# Design review: a minibinder against a Streptomyces HEAT repeat protein

The starting design was a 63-residue helical minibinder that lay against a HEAT repeat domain-containing protein from Streptomyces. All structures and outcomes here were predicted by computer, and none was measured in an experiment.

Target sequence, possibly a single domain: MTKNRRQSGKSDLVGLPHYQALLDGTDWASLATVCGTGESLPAALTRLLAPDPAVREDAARNALKEVTHQNTIYEATVPVALYIAAILNQPDITAGDFGLDSAAPSRRPTLVSLLVWLSDTAYDADDECVALGERHYGERFLHEYEEMRAFRDLRPAIFSAVQPLLGHDQGRG

Starting binder: MSEITRAAWSVFVAMPSDEFSDEELDIIRAFASGDPDAEDKFEDFYEENREKLEEIFERVNSQ

Folding the sequences together gives this model.
């Protein structure tokens, strides 16, 4: 039985906001996505923590398709990346991937798809991409590409969020 | 190594860092890309650098 914490509303003072606050505090409908705006993203992002692995897999596919196209950083990419970083430590992200649900023993954990997306997105915003953009569009390329700058500013938080997954804490310490 | 661990290292190596040399980063990149020839070299890298990696992880956690 999980006890509902009712009064610790100020416990999240570190660099990553609590993931629910990210969902509630983002105006998703105002953010450009591949083919429109992000009003469908909160539902898909919420379901990334669903107990059923198949629901999580569908949620990841639905969310990531909105922010993945032709090596481009979209306005919605930024809060999606921040949300994904904020949930990497949640035990629900891999619920049922390794245990009782043997119906999916060959199923790749959804967490892998999220990490691959973070890696691919980081390469889409790296120094080589900036250099290419400056070569083709001028030295103000990064200055005028607000969402790419914002993603690049998230990279230390993403780095910190991934650290526990690097294998140093697999019960072998 | 699990698929999660490899994917996490692919994110790690995609981030800018001055913590490792180009040679060390190449070892990590080969491992993260799934190159079967890189597993032994990466494990050697990890064990040889265990204390440095623990310091890096501890420093990041305390920020």
């Amino acid at each position: 039985m999980t006890k509902n914490r009712r009064q610790s509303g100020k416990s999240d003072l570190v660099g990553l906001p609590h993931y629910q606050a990210l969902l509630d505090g983002t105006d998703w409908a105002s953010l450009a996505t591949v083919c429109g705006t992000g009003e469908s993203l909160p539902a898909a992002l919420t379901r990334l923590l669903a107990p059923d692995p198949a629901v999580r897999e569908d949620a990841a596919r639905n969310a990531l398709k909105e922010v993945t196209h032709q090596n481009t950083i979209y306005e919605a990419t930024v809060p999606v990346a921040l949300y994904i970083a904020a949930i990497l430590n949640q035990p629900d992200i891999t619920a049922g991937d390794f245990g009782l649900d043997s119906a999916a023993p060959s199923r790749r954990p959804t967490l892998v798809s999220l990490l691959v997306w973070l890696s691919d997105t980081a390469y889409d915003a790296d120094d080589e991409c900036v250099a290419l953009g400056e070569r083709h569009y001028g030295e103000r390329f990064l200055h005028e590409y607000e969402e790419m700058r914002a993603f690049r500013d998230l990279r230390p938080a993403i780095f910190s969020a991934v650290q526990p997954l690097l294998g140093h804490d697999q019960g072998r310490g | 190594m699990s698929e999660i661990t490899r994917a996490a290292w692919s994110v790690f190596v995609a981030m800018p860092s001055d913590e490792f040399s180009d040679e060390e980063l190449d070892i990590i990149r080969a491992f993260a890309s799934g190159d079967p020839d890189a597993e032994d070299k990466f494990e050697d890298f990890y064990e040889e650098n265990r204390e440095k990696l623990e310091e890096i992880f501890e420093r990041v956690n305390s920020q």

The binder's first helix made most of the contacts. Its Ile4, Ala7, Ala8, Val11, Phe12 and Met15 followed a largely nonpolar stretch of the target that included Leu111, Leu115, Phe159, Val162, Leu165 and Leu166. Binder Glu3 formed a salt bridge with target Arg108, and binder Trp9 hydrogen-bonded to the backbone of target Leu166. From the third helix, binder Ile56, Phe57 and Val60 gathered around target Phe159 and Leu166.

Each step made substitutions in the binder and was compared with the baseline, the best design up to that point.

## 1. A14D

With A14D the design ranked worse, and the substitution was dropped. In the first helix, binder Ala14 had rested against target Tyr123. Aspartate kept that contact, reached target Ala122 and hydrogen-bonded to target Ser119. The cost of partly burying a negative charge, on a target with Asp126 and Asp127 nearby, may have outweighed the new bond.

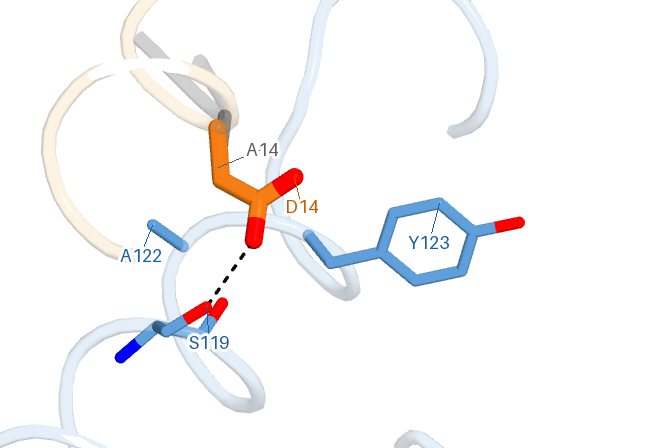
A14D with target Ser119, Ala122 and Tyr123; in the close-ups the old side chain is gray, the new one orange and the target's residues blue. In every panel, a dashed line is a polar contact in that particular model; a bond that most other predictions lack is treated as absent in the text.

## 2. S2G, T5I, A8I and V13I

Together, S2G, T5I, A8I and V13I were expected to reduce affinity, so the baseline stood. Binder Ile5 traded the threonine's hydrogen bond to target Gln170 for contact with Asp169. Binder Ile8 touched target Val162, Leu165 and Leu166, where alanine had met only Leu165, but neighboring binder Trp9 lost its bond to the target backbone. Positions 2 and 13 remained peripheral. Lost hydrogen bonds were a possible cause, though no substitution could be singled out.

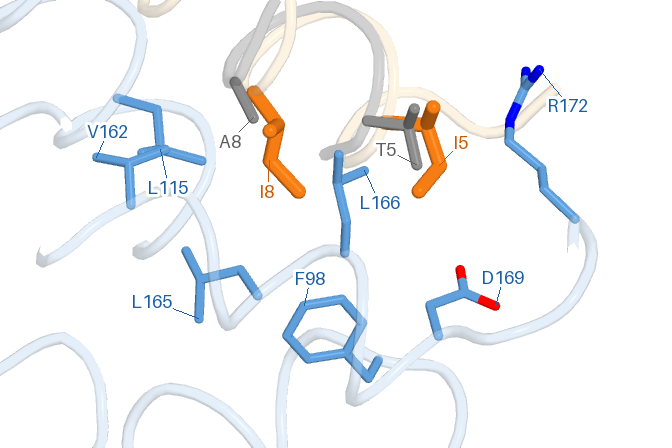
A8I and T5I with target Val162, Leu165, Leu166 and Asp169.

## 3. S17K

S17K left predicted affinity about the same and was not kept. Near the end of the binder's first helix, neither serine nor lysine made steady contact with the target. The distant salt bridge from binder Glu3 to target Arg108 disappeared at no evident cost.

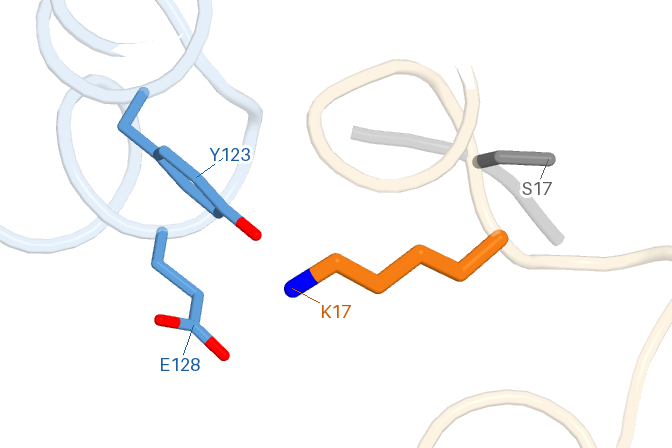
S17K, with the old binder laid onto the new pose, near target Tyr123 and Glu128.

## 4. F12M and M15K

The pair F12M and M15K was expected to make a far weaker binder and was discarded. Binder Met12 preserved the phenylalanine's contacts with target Phe159 and Leu166 and added Val162. At position 15, methionine had nestled among target Arg155, Ile158 and Phe159, whereas lysine only grazed Arg155 and Phe159. A positive charge probably suited this greasy site beside an arginine poorly, although losing the aromatic ring at position 12 could also have contributed.

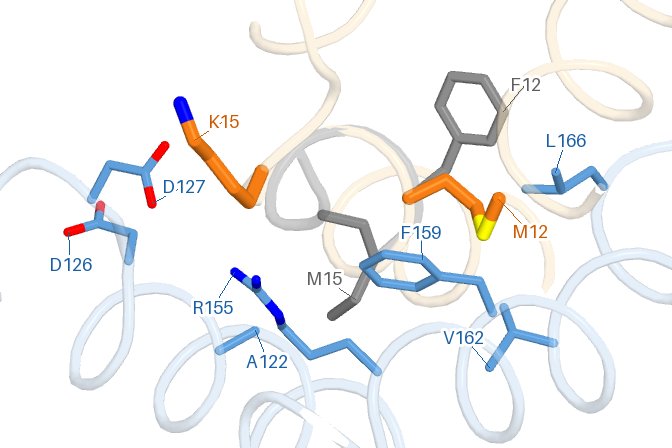
F12M and M15K with target Arg155, Phe159, Val162 and Leu166.

## 5. M1A

Predicted affinity rose with M1A, which became the baseline. The binder's terminal methionine had no steady partner, and alanine merely brushed target Asp169. Farther away, binder Phe57 gained contact with target Phe159 and binder Asn61 bonded to target Ser160, while the Glu3 salt bridge was lost. The local contacts did not explain the gain, which may have reflected a small change in how the binder sat.

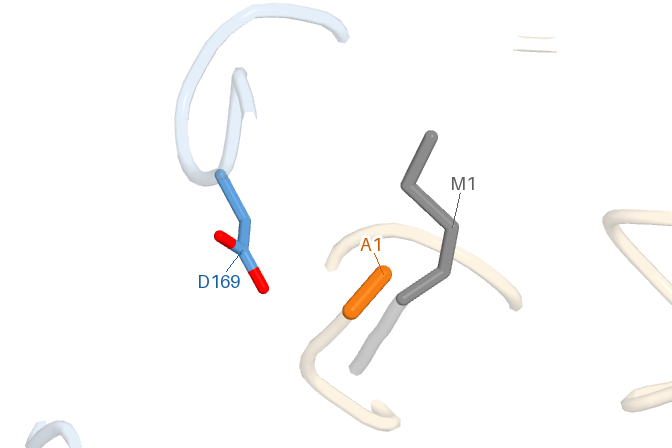
M1A beside target Asp169.

## 6. T5E, A8W, V11M and F12T

Combining T5E, A8W, V11M and F12T ranked far worse, and none was retained. The complex could no longer be placed with confidence, so there were no new contacts to interpret. Binder Ala8, Val11 and Phe12 had covered the middle of the target's nonpolar stretch, with Thr5 beside target Asp169. Enlarging two packed side chains, shrinking another and setting a glutamate near an aspartate could each have harmed the fit.

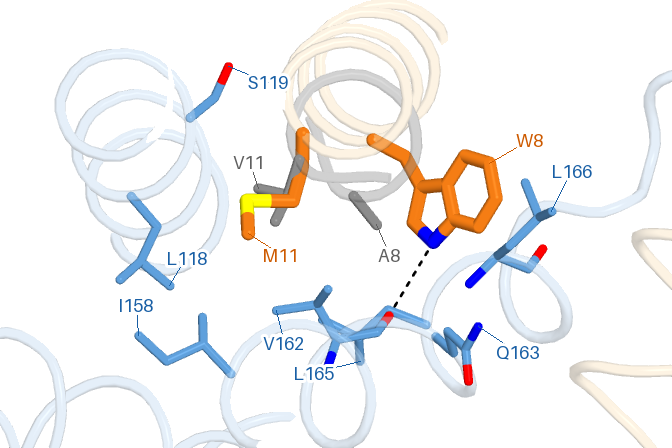
V11M and A8W with target Leu118, Ser119, Val162, Leu165 and Leu166.

## 7. A14N, D18S, V60L and N61R

A14N, D18S, V60L and N61R were jointly expected to enhance affinity, and all were carried forward. Binder Asn14 hydrogen-bonded to both the side chain and backbone of target Ser119 while lying against Ala122 and Tyr123. Unlike the aspartate of step 1, its amide was neutral and could donate hydrogen bonds. Binder Ser18 bonded to target Asp127, where the previous aspartate had no steady contact and might have been repelled.

On the third helix, binder Leu60 stayed on target Phe159. Binder Arg61 joined it there and bonded to target Gln163, replacing the asparagine's link to Ser160. The credit belonged to the group as a whole.

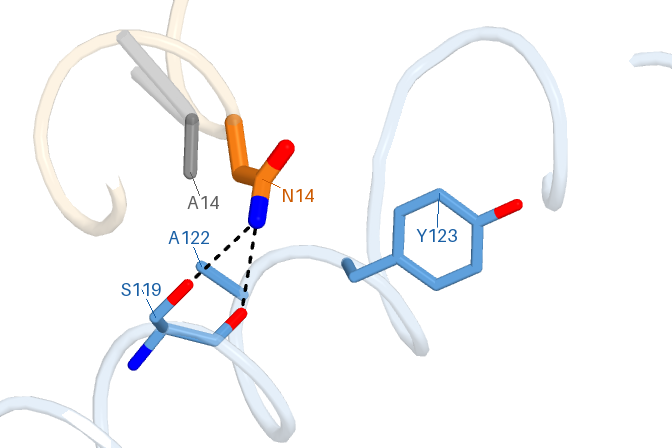
A14N with target Ser119, Ala122 and Tyr123.

## 8. E43N

E43N ranked about level with the baseline, which stayed in place. Glutamate at this position in the binder's third helix had no steady target contact, and asparagine only skimmed target His168, apparently too lightly to matter.

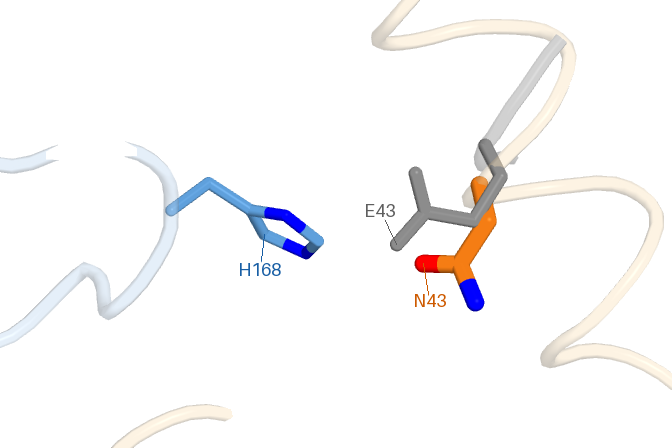
E43N near target His168.

## 9. S17T

Predicted affinity held steady with S17T, and it was not adopted. Binder Ser17 had been at the fringe of target Asp126 and Asp127, while threonine made no lasting contact. Binder Ser18 lost its bond to target Asp127, and the backbone of binder Met15 lost one to target Arg155, suggesting that neither bond was essential.

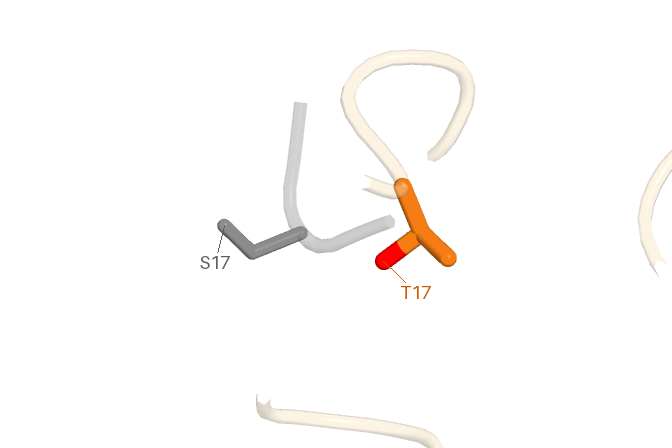
S17T, with the old binder laid onto the new pose and no target residue close enough to draw.

## 10. N14G and S17P

A design carrying N14G and S17P was expected to be a weaker binder and was set aside. Binder Gly14 gave up the asparagine's hydrogen bonds to target Ser119 and most of its contact with Ala122 and Tyr123. Binder Pro17 had no steady partner. The missing amide was a plausible cause, but glycine and proline both tend to destabilize helices, so either could have contributed.

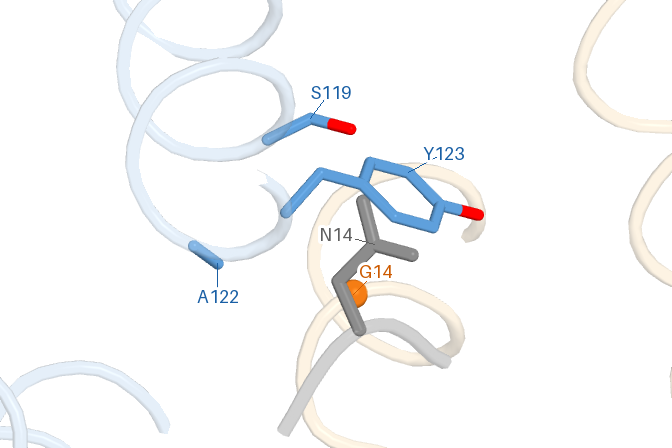
N14G with target Ser119, Ala122 and Tyr123.

## 11. A8Q and L60F

Predicted affinity fell with A8Q and L60F, leaving the baseline unchanged. Binder Gln8 bonded to the backbone of target Val162 and Leu165, and binder Phe60 extended beyond target Phe159 to Arg155 and Pro156. However, binder Trp9 lost its bond to target Leu166, as it had alongside Ile8 in step 2. That recurrence suggested that a larger residue at position 8 disturbed the helix's seating, though Phe60 could not be excluded as the cause.

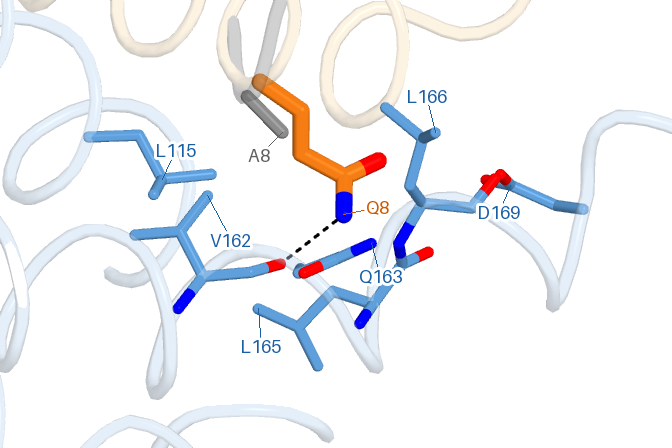
A8Q with target Val162, Leu165 and Leu166.

## 12. F57Q and L60M

F57Q with L60M ranked far worse and went no further. Binder Phe57 had spanned target Phe159 and Leu166, while glutamine touched Phe159 and Gln163 and left the leucine. Binder Met60 kept target Phe159 and added Pro156. Replacing an aromatic ring with a polar amide probably weakened this hydrophobic cluster, but the methionine's share was unresolved.

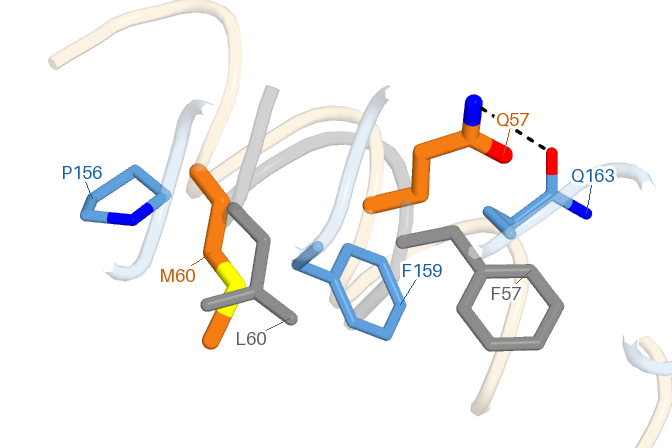
F57Q and L60M, with the old binder laid onto the new pose, beside target Pro156, Phe159 and Gln163.

## 13. F42V

On its own, F42V was expected to reduce affinity sharply, so phenylalanine was retained. Neither residue at this third-helix position made steady contact with the target. Binder Tyr46 gained contact with target Leu166 and Gly167, and the bonds from binder Met15 and Ser18 vanished, but step 9 had tolerated those same losses. The interface thus explained little, and the large ring may instead have supported the binder's own fold.

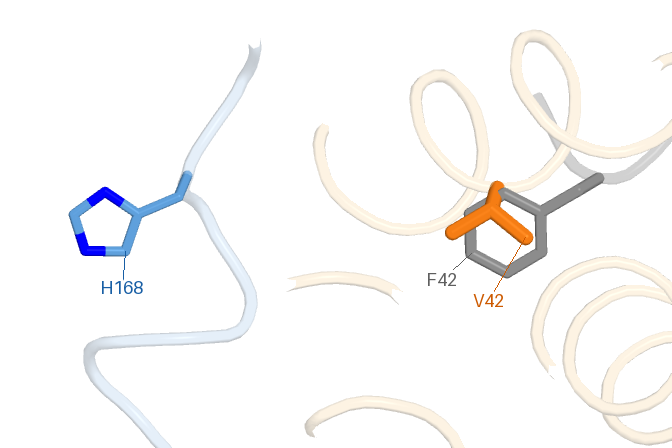
F42V near target His168.

## 14. V11N and L60M

Predicted affinity fell steeply with V11N and L60M, and both were dropped. Binder Val11 had sat among target Leu115, Leu118, Ser119 and Val162. Asparagine bonded to the backbone of Leu115 and Ser119 but no longer packed against Leu115, and a polar group was probably costly in so nonpolar a pocket. Binder Met60 touched target Phe159 and Gln163 and made a backbone bond to Ser160. Since L60M also appeared in step 12, it remained a suspect in both declines.

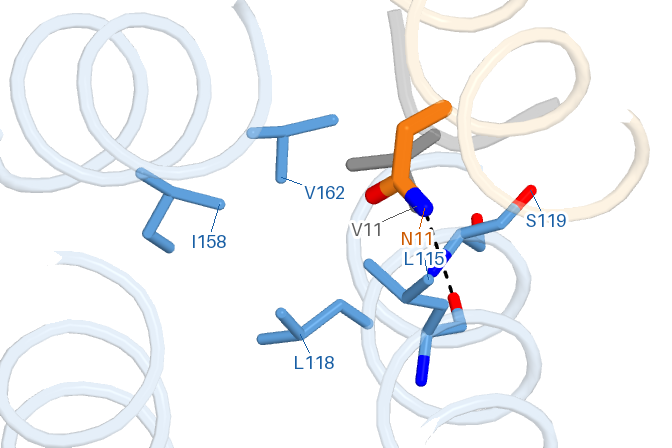
V11N with target Leu115, Leu118, Ser119 and Val162.

## 15. I4T and P16T

With I4T and P16T, the design was expected to be a stronger binder and became the baseline. Binder Thr4 kept the isoleucine's contacts with target Leu111 and Leu165 but let go of Phe98. Neither proline nor threonine at position 16 steadily touched the target, while binder Tyr46 gained contact with target His168. These changes offered no clear explanation. Removing proline may have relaxed the end of the first helix, but the two substitutions were not separated.

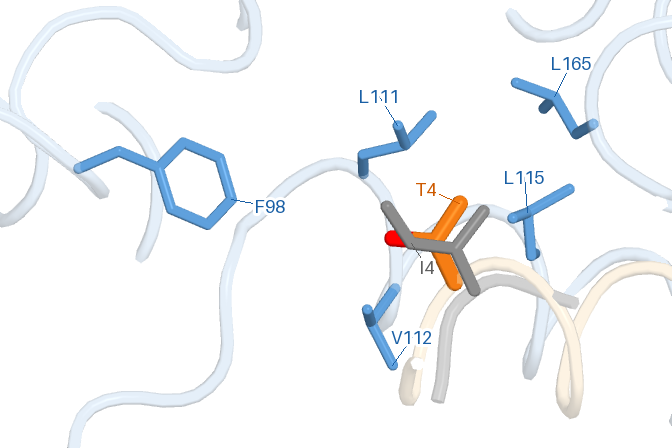
I4T with target Phe98, Leu111 and Leu165.

## 16. A1D

A1D made no real difference to predicted affinity, and alanine stayed. The binder's first residue went from brushing target Arg172 to brushing target Phe98, as might be expected of a mobile terminus with no fixed partner.

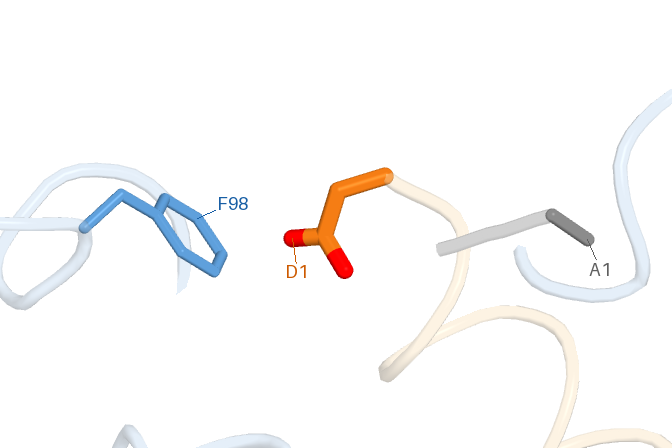
A1D, with the old binder laid onto the new pose, near target Phe98.

## 17. E3Q and Q63V

The design with E3Q and Q63V ranked much like the baseline and did not replace it. Binder position 3 still lay against target Val112, and terminal position 63 against target Pro156. These edge contacts seemed indifferent to the changes in charge and polarity, and losing binder Thr5's bond to the backbone of target Leu165 had no evident cost.

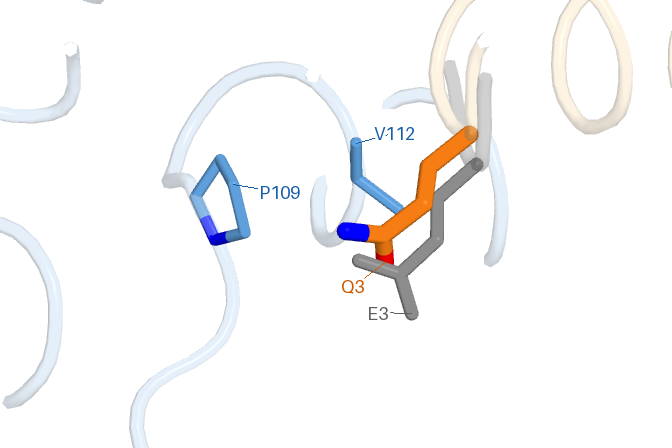
E3Q with target Pro109 and Val112.

## 18. S17E

S17E was expected to leave affinity essentially unchanged and was not kept. Binder Glu17 pressed against target Asp126, which serine had only grazed, bringing like charges together. Binder Ser18 again lost its bond to target Asp127. Exposure to water may have softened the repulsion, consistent with lysine and threonine also being tolerated here.

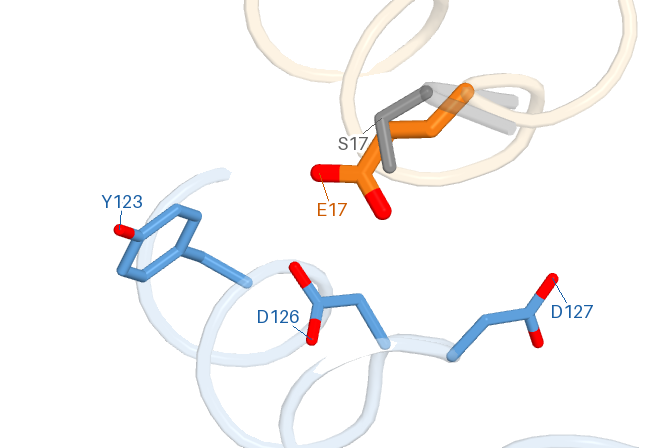
S17E with target Tyr123, Asp126 and Asp127.

## The resulting design

The best design came from step 15 and carried M1A, I4T, A14N, P16T, D18S, V60L and N61R. It ranked far better than the start, with a confidently predicted interface.

Final binder: ASETTRAAWSVFVNMTSSEFSDEELDIIRAFASGDPDAEDKFEDFYEENREKLEEIFERLRSQ

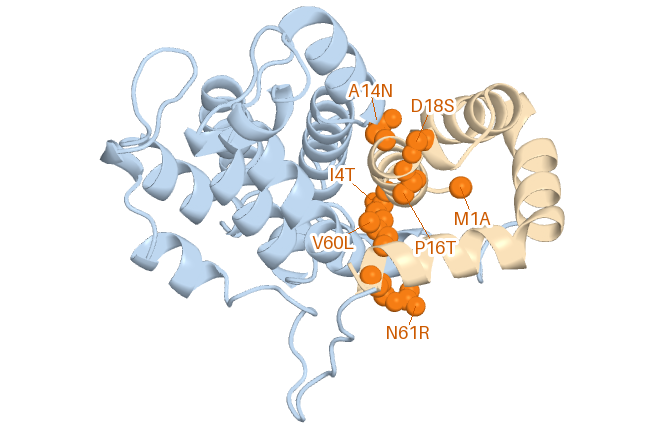
The whole final complex, with the target in pale blue, the binder in pale orange and side chains that differ from the start as orange spheres.

## What this target wants from a binder

The predictions favored a nonpolar face on the binder's first helix: small Ala8 against target Leu165 and Leu166, Val11 among target Leu115, Leu118 and Val162, and Phe12 and Met15 on target Phe159. Binder Trp9 added packing and a hydrogen bond at target Leu166. From the third helix, Phe57, Leu60 and Arg61 further enclosed target Phe159. Polar groups fitted toward the edges, notably neutral Asn14 at target Ser119 and Arg61 at target Gln163. Most of these preferences rested on grouped substitutions and remained inferences.

The clearest predicted liabilities, each tested alone, were aspartate at binder position 14 and shrinking binder Phe42 to valine, even though it lay outside the interface. Designs with a larger residue at position 8, or polar replacements at 11, 12, 15 or 57, also ranked worse, sometimes despite new hydrogen bonds. Positions 3, 17, 43 and 63 offered room for variation, although proline at 17 appeared only in a design that ranked worse.